# Reading a minibinder's interface with a grapevine protein

The target is a retrotransposon Copia-like N-terminal domain-containing protein from Vitis vinifera, possibly just one domain of it.

Target sequence: MAFSSSASSNVIFAPPNIGHLVSIKLSDTNYLIWSSQIVLVLKSHDLMGFVDGFEPCPSKSLDGSLNPAYILWNKKDQCVLSWINATLSDKVLASVYGITSAREVWSSLANKFASQSRTRVHHLKRKL

The site has two mostly helical parts: an N-terminal patch from Asp28 to Lys43, and a C-terminal stretch from Phe113 to Leu128 that mixes basic and hydrophobic side chains. The minibinder has 77 residues and presents two helices to the site.

Starting design: HMAEFMRLVRAERQLNRREQAALRAVEQFLRDAAAASGGDDAGRIEARRRALRRDGDSIERQLDDLNRQAERFLASL

Folding the sequences together gives this model.
């Protein structure tokens, strides 16, 4: 019988390798497809709460000590953040510099890109 | 979900390549039109301009359709 059992009672999160699953870079024209890529991956790993707000950050301290729930939460949040950042060009990364929360980066990118899908086509037509 | 997602990805890649080619074609047209020296070229230049505008309109419609498809897909998740 497994001792208390098992790794499931420990604060362990092994980040999945999703490099083969995340192939779309965010652009001015593909926000909806790009976000679908991320949502598919997040839902398949039960991590959607880190971008939609249903997994709020626990208190960092518990009874004067570092809270184990915070440690686990932070590992997952930073994993999601790293997945999002991996799909961004250097220019877009610079524009979200200093944001250290997956939800905040997600919200920032939504604000910047959700309404821009026609910009290059519009400019193309105006040059004529 | 995955098969539909991959269809959207392939469509986006194709449309992005087509958009980039259209941008290059407009840039070349502007250089050619600026270099043109006379009225013998005016009809050819205008025909080319109209063709490029039609291509841009087509790209815009396809982008709108792709965005509607992506919106429906995301809502289904």
């Amino acid at each position: 019988m497994a001792f208390s059992s098992s790794a499931s009672s420990n604060v362990i999160f092994a980040p999945p390798n999703i490099g083969h699953l995340v192939s779309i870079k965010l652009s001015d024209t593909n926000y909806l497809i790009w976000s679908s890529q991320i949502v598919l991956v997040l839902k398949s790993h039960d991590l959607m709460g880190f971008v939609d707000g249903f997994e709020p950050c626990p208190s960092k301290s518990l009874d004067g000590s570092l809270n184990p729930a915070y440690i686990l939460w932070n590992k997952k949040d930073q994993c999601v953040l790293s997945w999002i950042n991996a799909t961004l060009s250097d220019k877009v990364l610079a524009s979200v510099y200093g944001i250290t929360s997956a939800r905040e980066v997600w919200s920032s990118l939504a604000n910047k890109f959700a309404s821009q899908s026609r910009t290059r086509v519009h400019h193309l037509k105006r040059k004529l | 979900h995955m098969a539909e997602f991959m269809r959207l990805v392939r469509a986006e890649r194709q449309l992005n390549r087509r958009e980039q080619a259209a941008l290059r074609a407009v840039e070349q047209f502007l250089r050619d039109a600026a270099a043109a020296s006379g009225g013998d070229d005016a009809g050819r230049i205008e025909a080319r301009r109209r063709a490029l505008r039609r291509d841009g309109d087509s790209i815009e419609r396809q982008l709108d359709d792709l965005n509607r498809q992506a919106e429906r897909f995301l809502a289904s998740l």

All structures and effects here are computed predictions, judged at the binding interface, and none has been measured. Each candidate is compared with the parent, the best design so far. Swaps are always in the binder, and the residues they touch belong to the target.

## Helix 1 and its neighbours

Arg13, in helix 1, hydrogen-bonds to the target's Ser23. Does Arg13→Trp give the target a stronger partner than the parent?

No, a weaker one is predicted, with no reliable binding pose. A rigid indole probably cannot reach the serine as the flexible, polar arginine does.

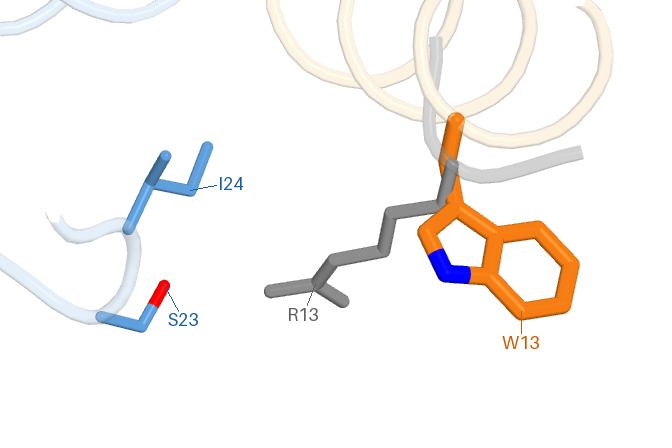
Arg13→Trp near the target's Ser23 and Ile24, with the old side chain gray, the new one orange and target residues blue. These views use one predicted model apiece and draw its polar contacts as dashes; some don't hold up in repeat predictions, and the text doesn't count them.

Besides Arg13's bond to Ser23, Glu12 hydrogen-bonds to the target's Asn30 and rests against Ile33. The binder's last residue, Leu77, touches Val39 and Leu40 and bonds through its backbone to Lys43. Is Glu12→Asp/Arg13→Gln/Leu77→Ala a stronger or weaker binder than the parent?

Weaker, by prediction, and its placement is uncertain. Every swap shortens a contacting side chain, so lost reach is plausible, though none can be singled out.

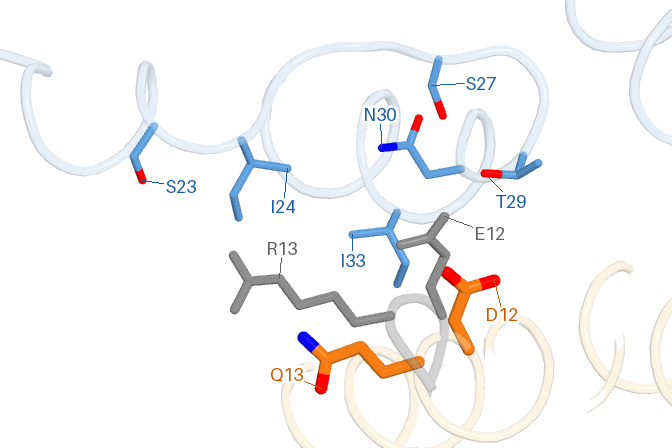
Glu12→Asp and Arg13→Gln with the target's Ser23, Ile24, Asn30 and Ile33.

Along helix 1, Phe5 lies against the target's Ser36, Gln37 and Leu40, and Asn16 hydrogen-bonds to Arg120. Glu19 forms a salt bridge with that arginine and touches Val121. Is Phe5→Thr/Asn16→Leu/Glu19→Arg worth pursuing for binding?

No, it is expected to bind worse, and no dependable pose emerges. Likely costs include the lost aromatic surface and a positive charge facing Arg120.

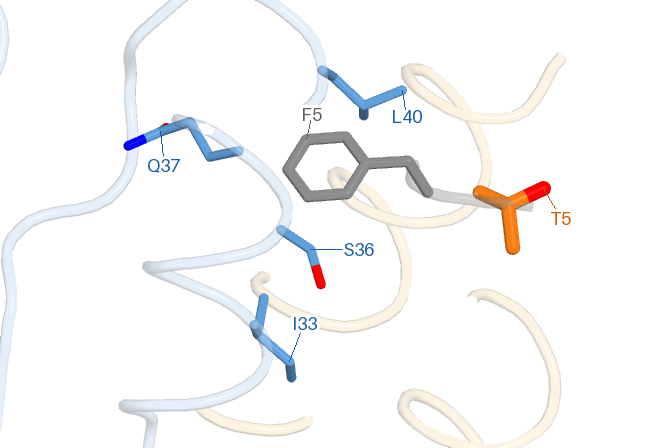
Phe5→Thr laid onto the parent's pose, beside the target's Ile33, Ser36, Gln37 and Leu40.

Asn16 bonds to the target's Arg120. In helix 2, Arg49 leans on Leu128 and bonds to its backbone, while Leu63 touches Arg118. What is the verdict on Asn16→Tyr/Arg49→Leu/Leu63→Arg?

Neutral in the prediction, so the parent stays. Tyr16 and Leu49 only graze their former partners, while Arg63 finds a hydrogen bond to the target's Thr29 backbone. That bond may offset the losses, or the old contacts may matter little.

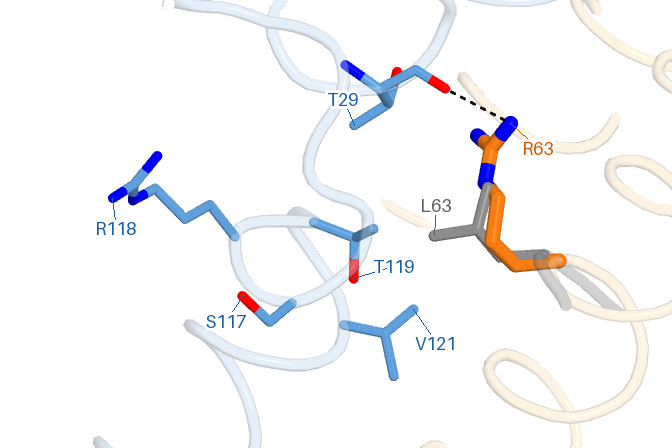
Leu63→Arg among the target's Thr29, Ser117, Arg118 and Val121.

## The basic stretch and the edges of the site

Glu19 pairs with the target's Arg120, and Val26, further along helix 1, nestles against Leu124, Lys127 and Leu128. Is Glu19→Trp/Val26→Met a better binder, a worse one or equivalent?

A worse binder is predicted, without a settled pose. Tryptophan gives up the salt bridge, and both larger side chains may crowd the target helix.

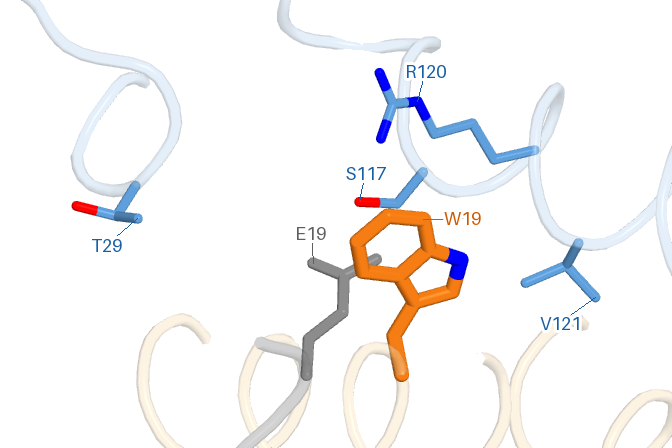
Glu19→Trp beside the target's Thr29, Ser117, Arg120 and Val121.

Leu77, just beyond helix 2, covers the target's Val39 and Leu40 next to Lys43. Does Leu77→Asp make a stronger partner than the parent?

No, the modelled partner is weaker and cannot be placed with confidence. An acid might seem to suit the lysine, but the existing bond there uses the binder's backbone. The side chain faces hydrophobic residues, where a charge is probably unwelcome.

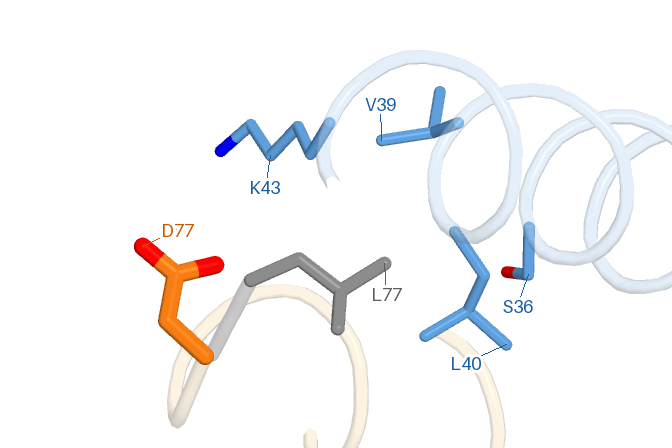
Leu77→Asp laid onto the parent's pose, with the target's Ser36, Val39, Leu40 and Lys43.

Glu19 both touches the target's Val121 and pairs with Arg120. Is Glu19→Asp stronger or weaker than the parent?

It is computed to be weaker, with no trustworthy pose. Aspartate keeps the charge but is one methylene shorter, which suggests that this position needs reach as well as acidity.

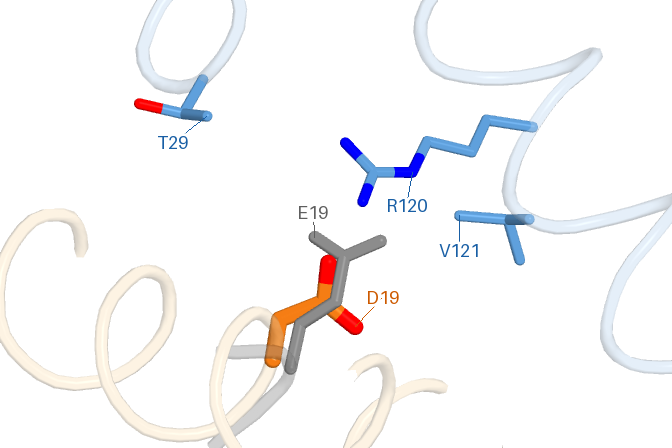
Glu19→Asp near the target's Thr29, Arg120 and Val121.

Glu60, in helix 2, forms salt bridges with the target's Arg118 and Lys125 and brushes Val121. Is Glu60→Tyr worth pursuing?

No, predicted binding is worse, and the docking becomes uncertain. A neutral ring between these basic side chains presumably cannot replace the carboxylate that balances them.

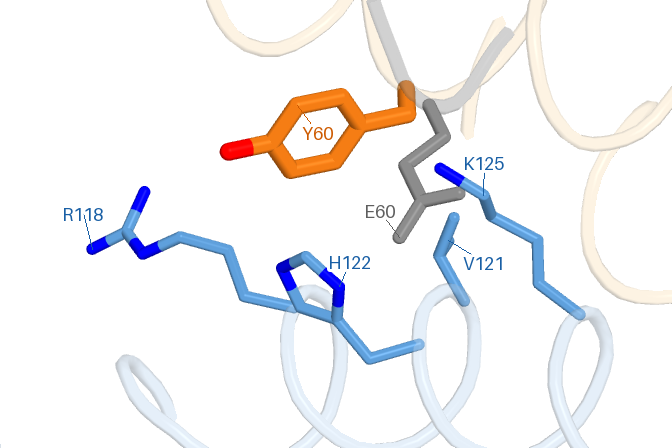
Glu60→Tyr with the target's Arg118, Val121, His122 and Lys125.

In helix 2, Leu52 touches the target's Leu128, while Ala70 and Glu71 sit against Leu32. What is the verdict on Leu52→Val/Ala70→Thr/Glu71→Asp?

Detrimental, according to the model, which finds no firm pose. All the new residues favor a helix less than those they replace, and valine and aspartate are also shorter. Either effect could contribute.

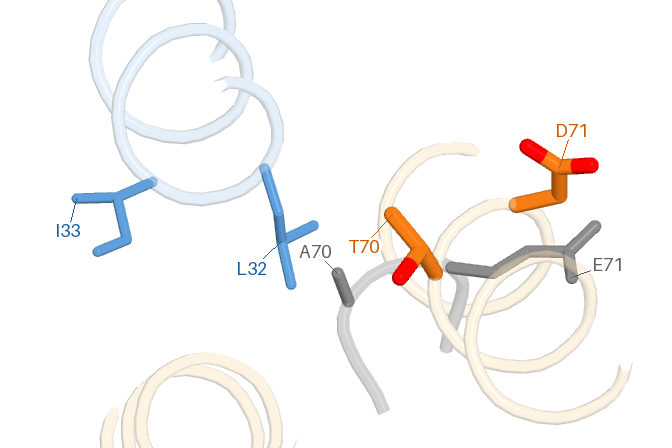
Ala70→Thr and Glu71→Asp beside the target's Leu32 and Ile33.

## Around the target's Lys125 and Leu128

In helix 2, Arg53 hardly reaches the target's Lys125 and Leu128. Asp57 pairs with Lys125, and Glu60 with both Lys125 and Arg118. Does Arg53→Gln/Asp57→Tyr/Glu60→Arg come out better, worse or equivalent?

Worse, in the prediction, with the pose left unresolved. Removing both acids and putting arginine at 60 probably turns attraction into repulsion. Little can be learned about Gln53 in that company.

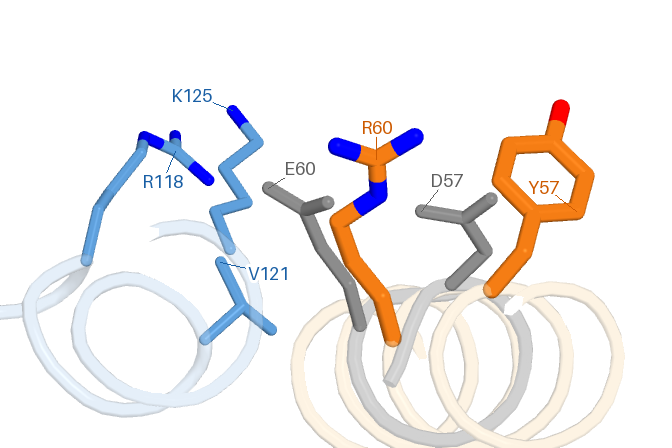
Glu60→Arg and Asp57→Tyr facing the target's Arg118, Val121 and Lys125.

Arg53 has only glancing contact with the target's Lys125 and Leu128. Does Arg53→Met alone give the target a stronger partner?

Yes, a stronger one is predicted, and it becomes the parent. Met53 settles against both residues. An uncharged, flexible chain likely suits the leucine and the lysine's hydrocarbon stem, while removing like-charge repulsion. Elsewhere, Glu19 adds a bond to the target's Arg120 backbone, and Glu60 loses touch with Val121.

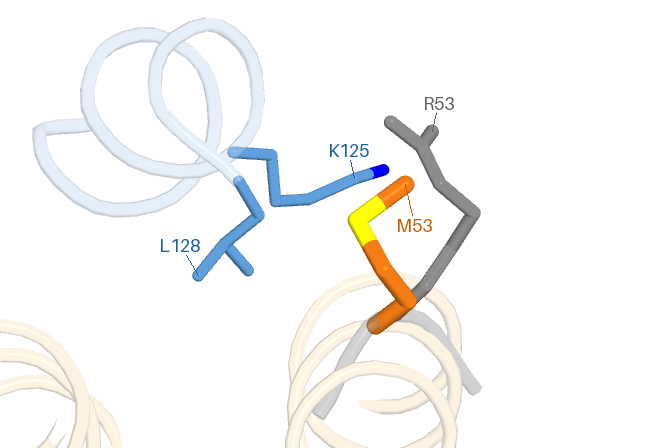
Arg53→Met with the target's Lys125 and Leu128.

Phe29, in helix 1, rests on the target's Leu128. Gly56, in helix 2, scarcely meets Val121 and Lys125. Is Phe29→Trp/Gly56→Leu stronger or weaker than the parent?

Neither: it is modelled as about on par and is not kept. Trp29 retains the Leu128 contact, and Leu56 reaches Val121, Leu124 and Lys125. However, Glu19 loses its Val121 contact and its bond to the Arg120 backbone, and Phe5 leaves Leu40. Gains and losses may cancel.

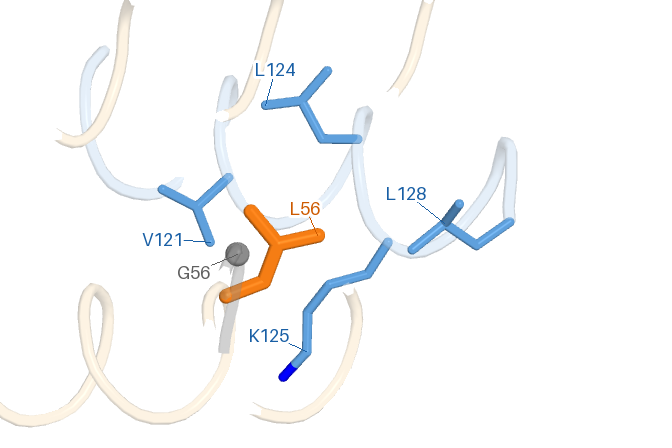
Gly56→Leu among the target's Val121, Leu124, Lys125 and Leu128.

Glu19 holds the target's Arg120 by both side chain and backbone. Leu30, in helix 1, touches Lys127, and Arg49 touches Leu128. Is Glu19→Asp/Leu30→Met/Arg49→Tyr worth pursuing for binding?

No, it is expected to bind far worse, and no credible pose is found. Asp19 was unfavorable alone in the starting design, making it the leading suspect, although the other swaps may add to the damage.

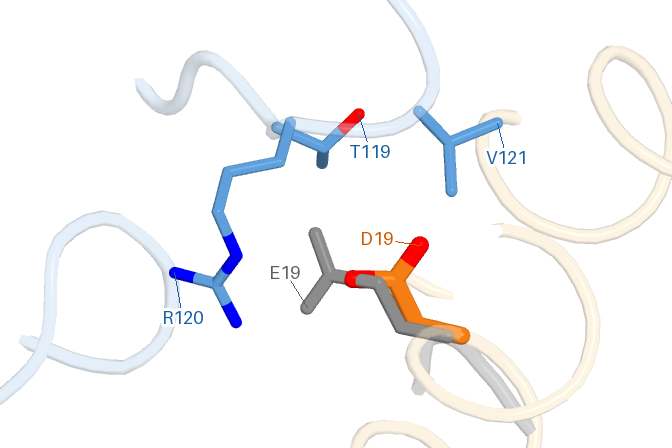
Glu19→Asp laid onto the parent's pose, near the target's Thr119, Arg120 and Val121.

Leu30 lies against the target's Lys127, Gly56 makes little contact with Val121 and Lys125, and Leu66, in helix 2, touches Ile33. What is the verdict on Leu30→Gln/Gly56→Leu/Leu66→Tyr?

Beneficial, by prediction, and all three swaps pass into the new parent. Gln30 stays against Lys127, Leu56 fills the space by Val121, Leu124 and Lys125, and Tyr66 merely skims Leu32. Helix 1 also shifts its contacts: Phe5 trades Ser36, Gln37 and Leu40 for Ile33, Leu8 meets Leu32, and Glu19 bonds to Ser117. Leu56 looks helpful, but it brought no net gain alongside Trp29, so the credit stays with the combination.

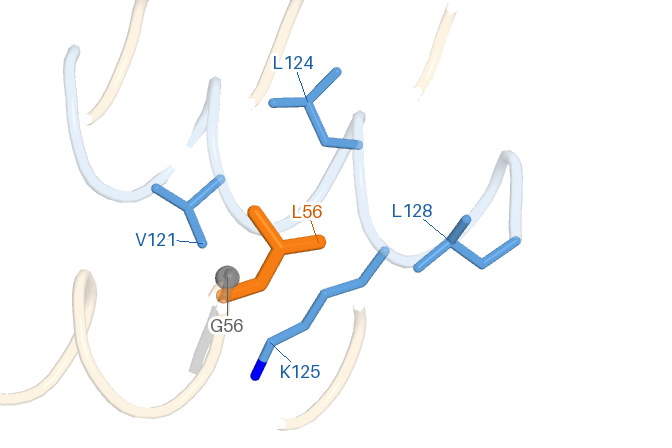
Gly56→Leu with the target's Val121, Leu124, Lys125 and Leu128, the old binder laid onto the new pose.

Ala22, in helix 1, just brushes the target's Leu124, while Leu56 sits against Val121, Leu124 and Lys125. Is Ala22→Arg/Leu56→Arg a better binder, a worse one or equivalent?

A far worse binder is predicted, with no convincing pose. The arginines probably force bulky positive groups into a hydrophobic patch already bordered by basic residues.

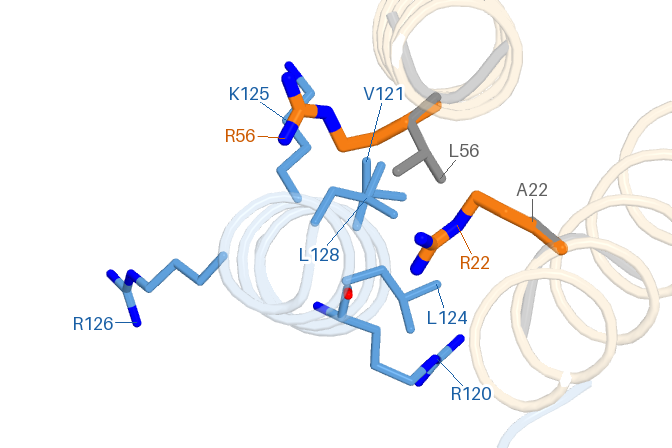
Leu56→Arg and Ala22→Arg laid onto the parent's pose, by the target's Arg120, Val121, Leu124 and Lys125.

## Along helix 1, across both parts of the site

Phe5 now touches the target's Leu32 and Ile33. Val26 meets Leu124, Lys127 and Leu128, and Asp57 pairs with Lys125. Does Phe5→Met/Val26→Pro/Asp57→Gly make a stronger partner than the parent?

No, a much weaker one is computed. Met5 only grazes Leu32 and Ser36, Pro26 loses Lys127, and Gly57 makes no lasting contact. Gln30 exchanges its packing against Lys127 for a bond to that residue's backbone. Thinner packing and the missing salt bridge are likely costs, and proline and glycine may also loosen the helices.

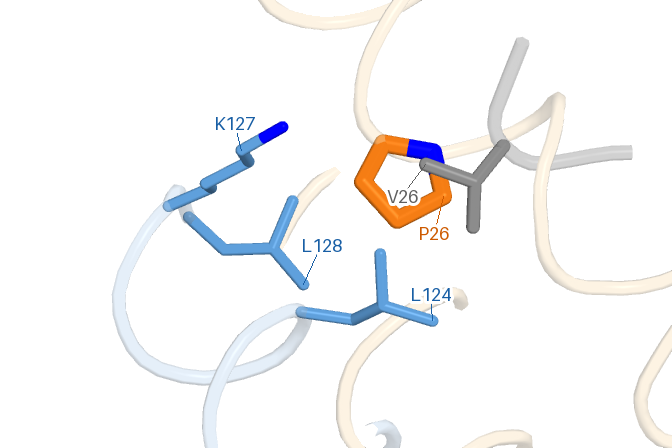
Val26→Pro beside the target's Leu124, Lys127 and Leu128.

Val26 and Phe29 both touch the target's Leu128, with Val26 also meeting Leu124 and Lys127. Leu77 now rests on Ser36 and Val39 and bonds to Lys43. Is Val26→Ile/Phe29→Lys/Leu77→Val stronger or weaker than the parent?

Weaker, in the model. Ile26 and Lys29 keep the same partners, and Val77 loses only Ser36. Elsewhere, some contacts form, but Glu19's bond to Ser117 and Leu56's contact with Val121 disappear. The contacts offer no clear explanation, though lysine may cover Leu128 less well than a ring does.

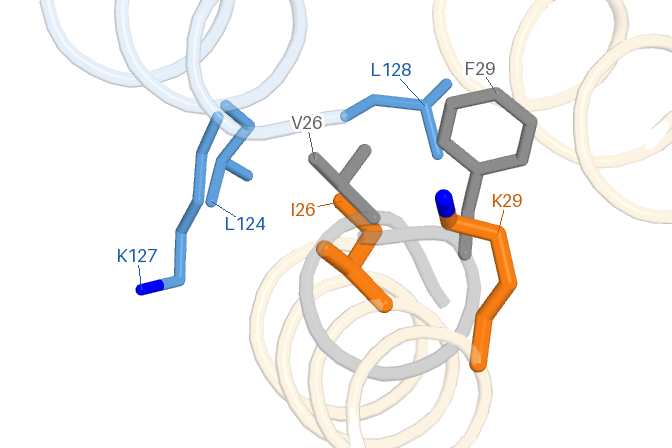
Val26→Ile and Phe29→Lys with the target's Leu124, Lys127 and Leu128.

Asn16 now only skims the target's Thr29, and Leu23, in the middle of helix 1, touches Leu124. Is Asn16→Arg/Leu23→Pro worth pursuing for binding?

Yes, it is predicted to bind far better, and both swaps are kept. Arg16 lies along the target's Asp28, Thr29 and Phe113 and hydrogen-bonds to Ser117 and the Phe113 backbone, linking the two parts of the site. Pro23 retains Leu124. Glu12 gains contact with Thr29 and Tyr31, while Val26 loses Leu128 and Gln30 loses Lys127.

Arginine's reach and hydrogen-bond donors offer an attractive explanation. Proline may also bend the helix into a different fit, however, and neither swap is tested alone.

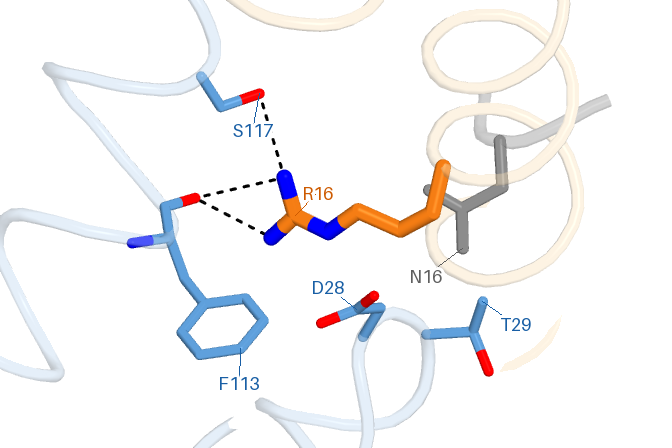
Asn16→Arg among the target's Asp28, Thr29, Phe113 and Ser117.

## What this target wants from a binder

The best design overall carries Asn16→Arg/Leu23→Pro/Leu30→Gln/Arg53→Met/Gly56→Leu/Leu66→Tyr. It is predicted to bind far better than the starting design, and its interface is modelled with confidence.

Final sequence: HMAEFMRLVRAERQLRRREQAAPRAVEQFQRDAAAASGGDDAGRIEARRRALMRDLDSIERQLDDYNRQAERFLASL

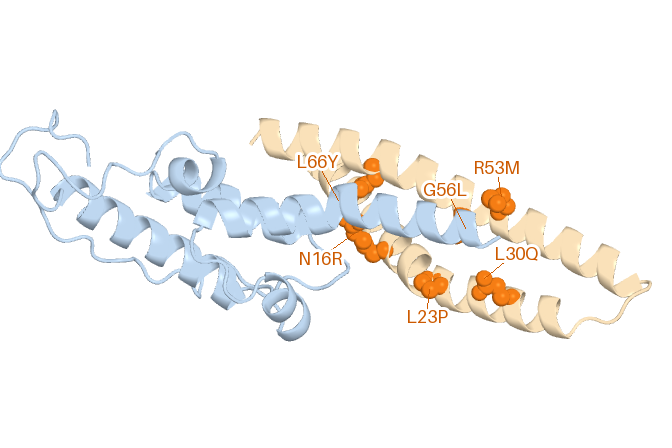
The final complex, with the target pale blue, the binder pale orange and side chains that differ from the start as orange spheres.

The predictions favor acids opposite the target's basic side chains. Binder Glu19 pairs with Arg120, where even aspartate seems too short, and Glu60 bridges Arg118 and Lys125, supported by Asp64 and Asp57.

They also favor nonpolar cover for the target's Val121, Leu124, Leu128 and the stem of Lys125. Met53 is the one gain traced to a single swap, and Val26, Phe29, Leu52 and Leu56 surround the same patch. At the N-terminal patch, binder Phe5, Leu8, Leu74 and Leu77 supply hydrophobic contact, while Glu12 bonds to the target's backbone. Between the patches, a long hydrogen-bond donor at binder position 16 appears favored, at least together with Pro23.

The modelled results argue against removing or shortening the key acids, putting tryptophan at 13, placing an acid at 77, or adding arginines together at 22 and 56. Positive charge appears to suit the binder where it finds hydrogen-bond acceptors, as at 16, and to suit it poorly against the target's own lysines and arginines.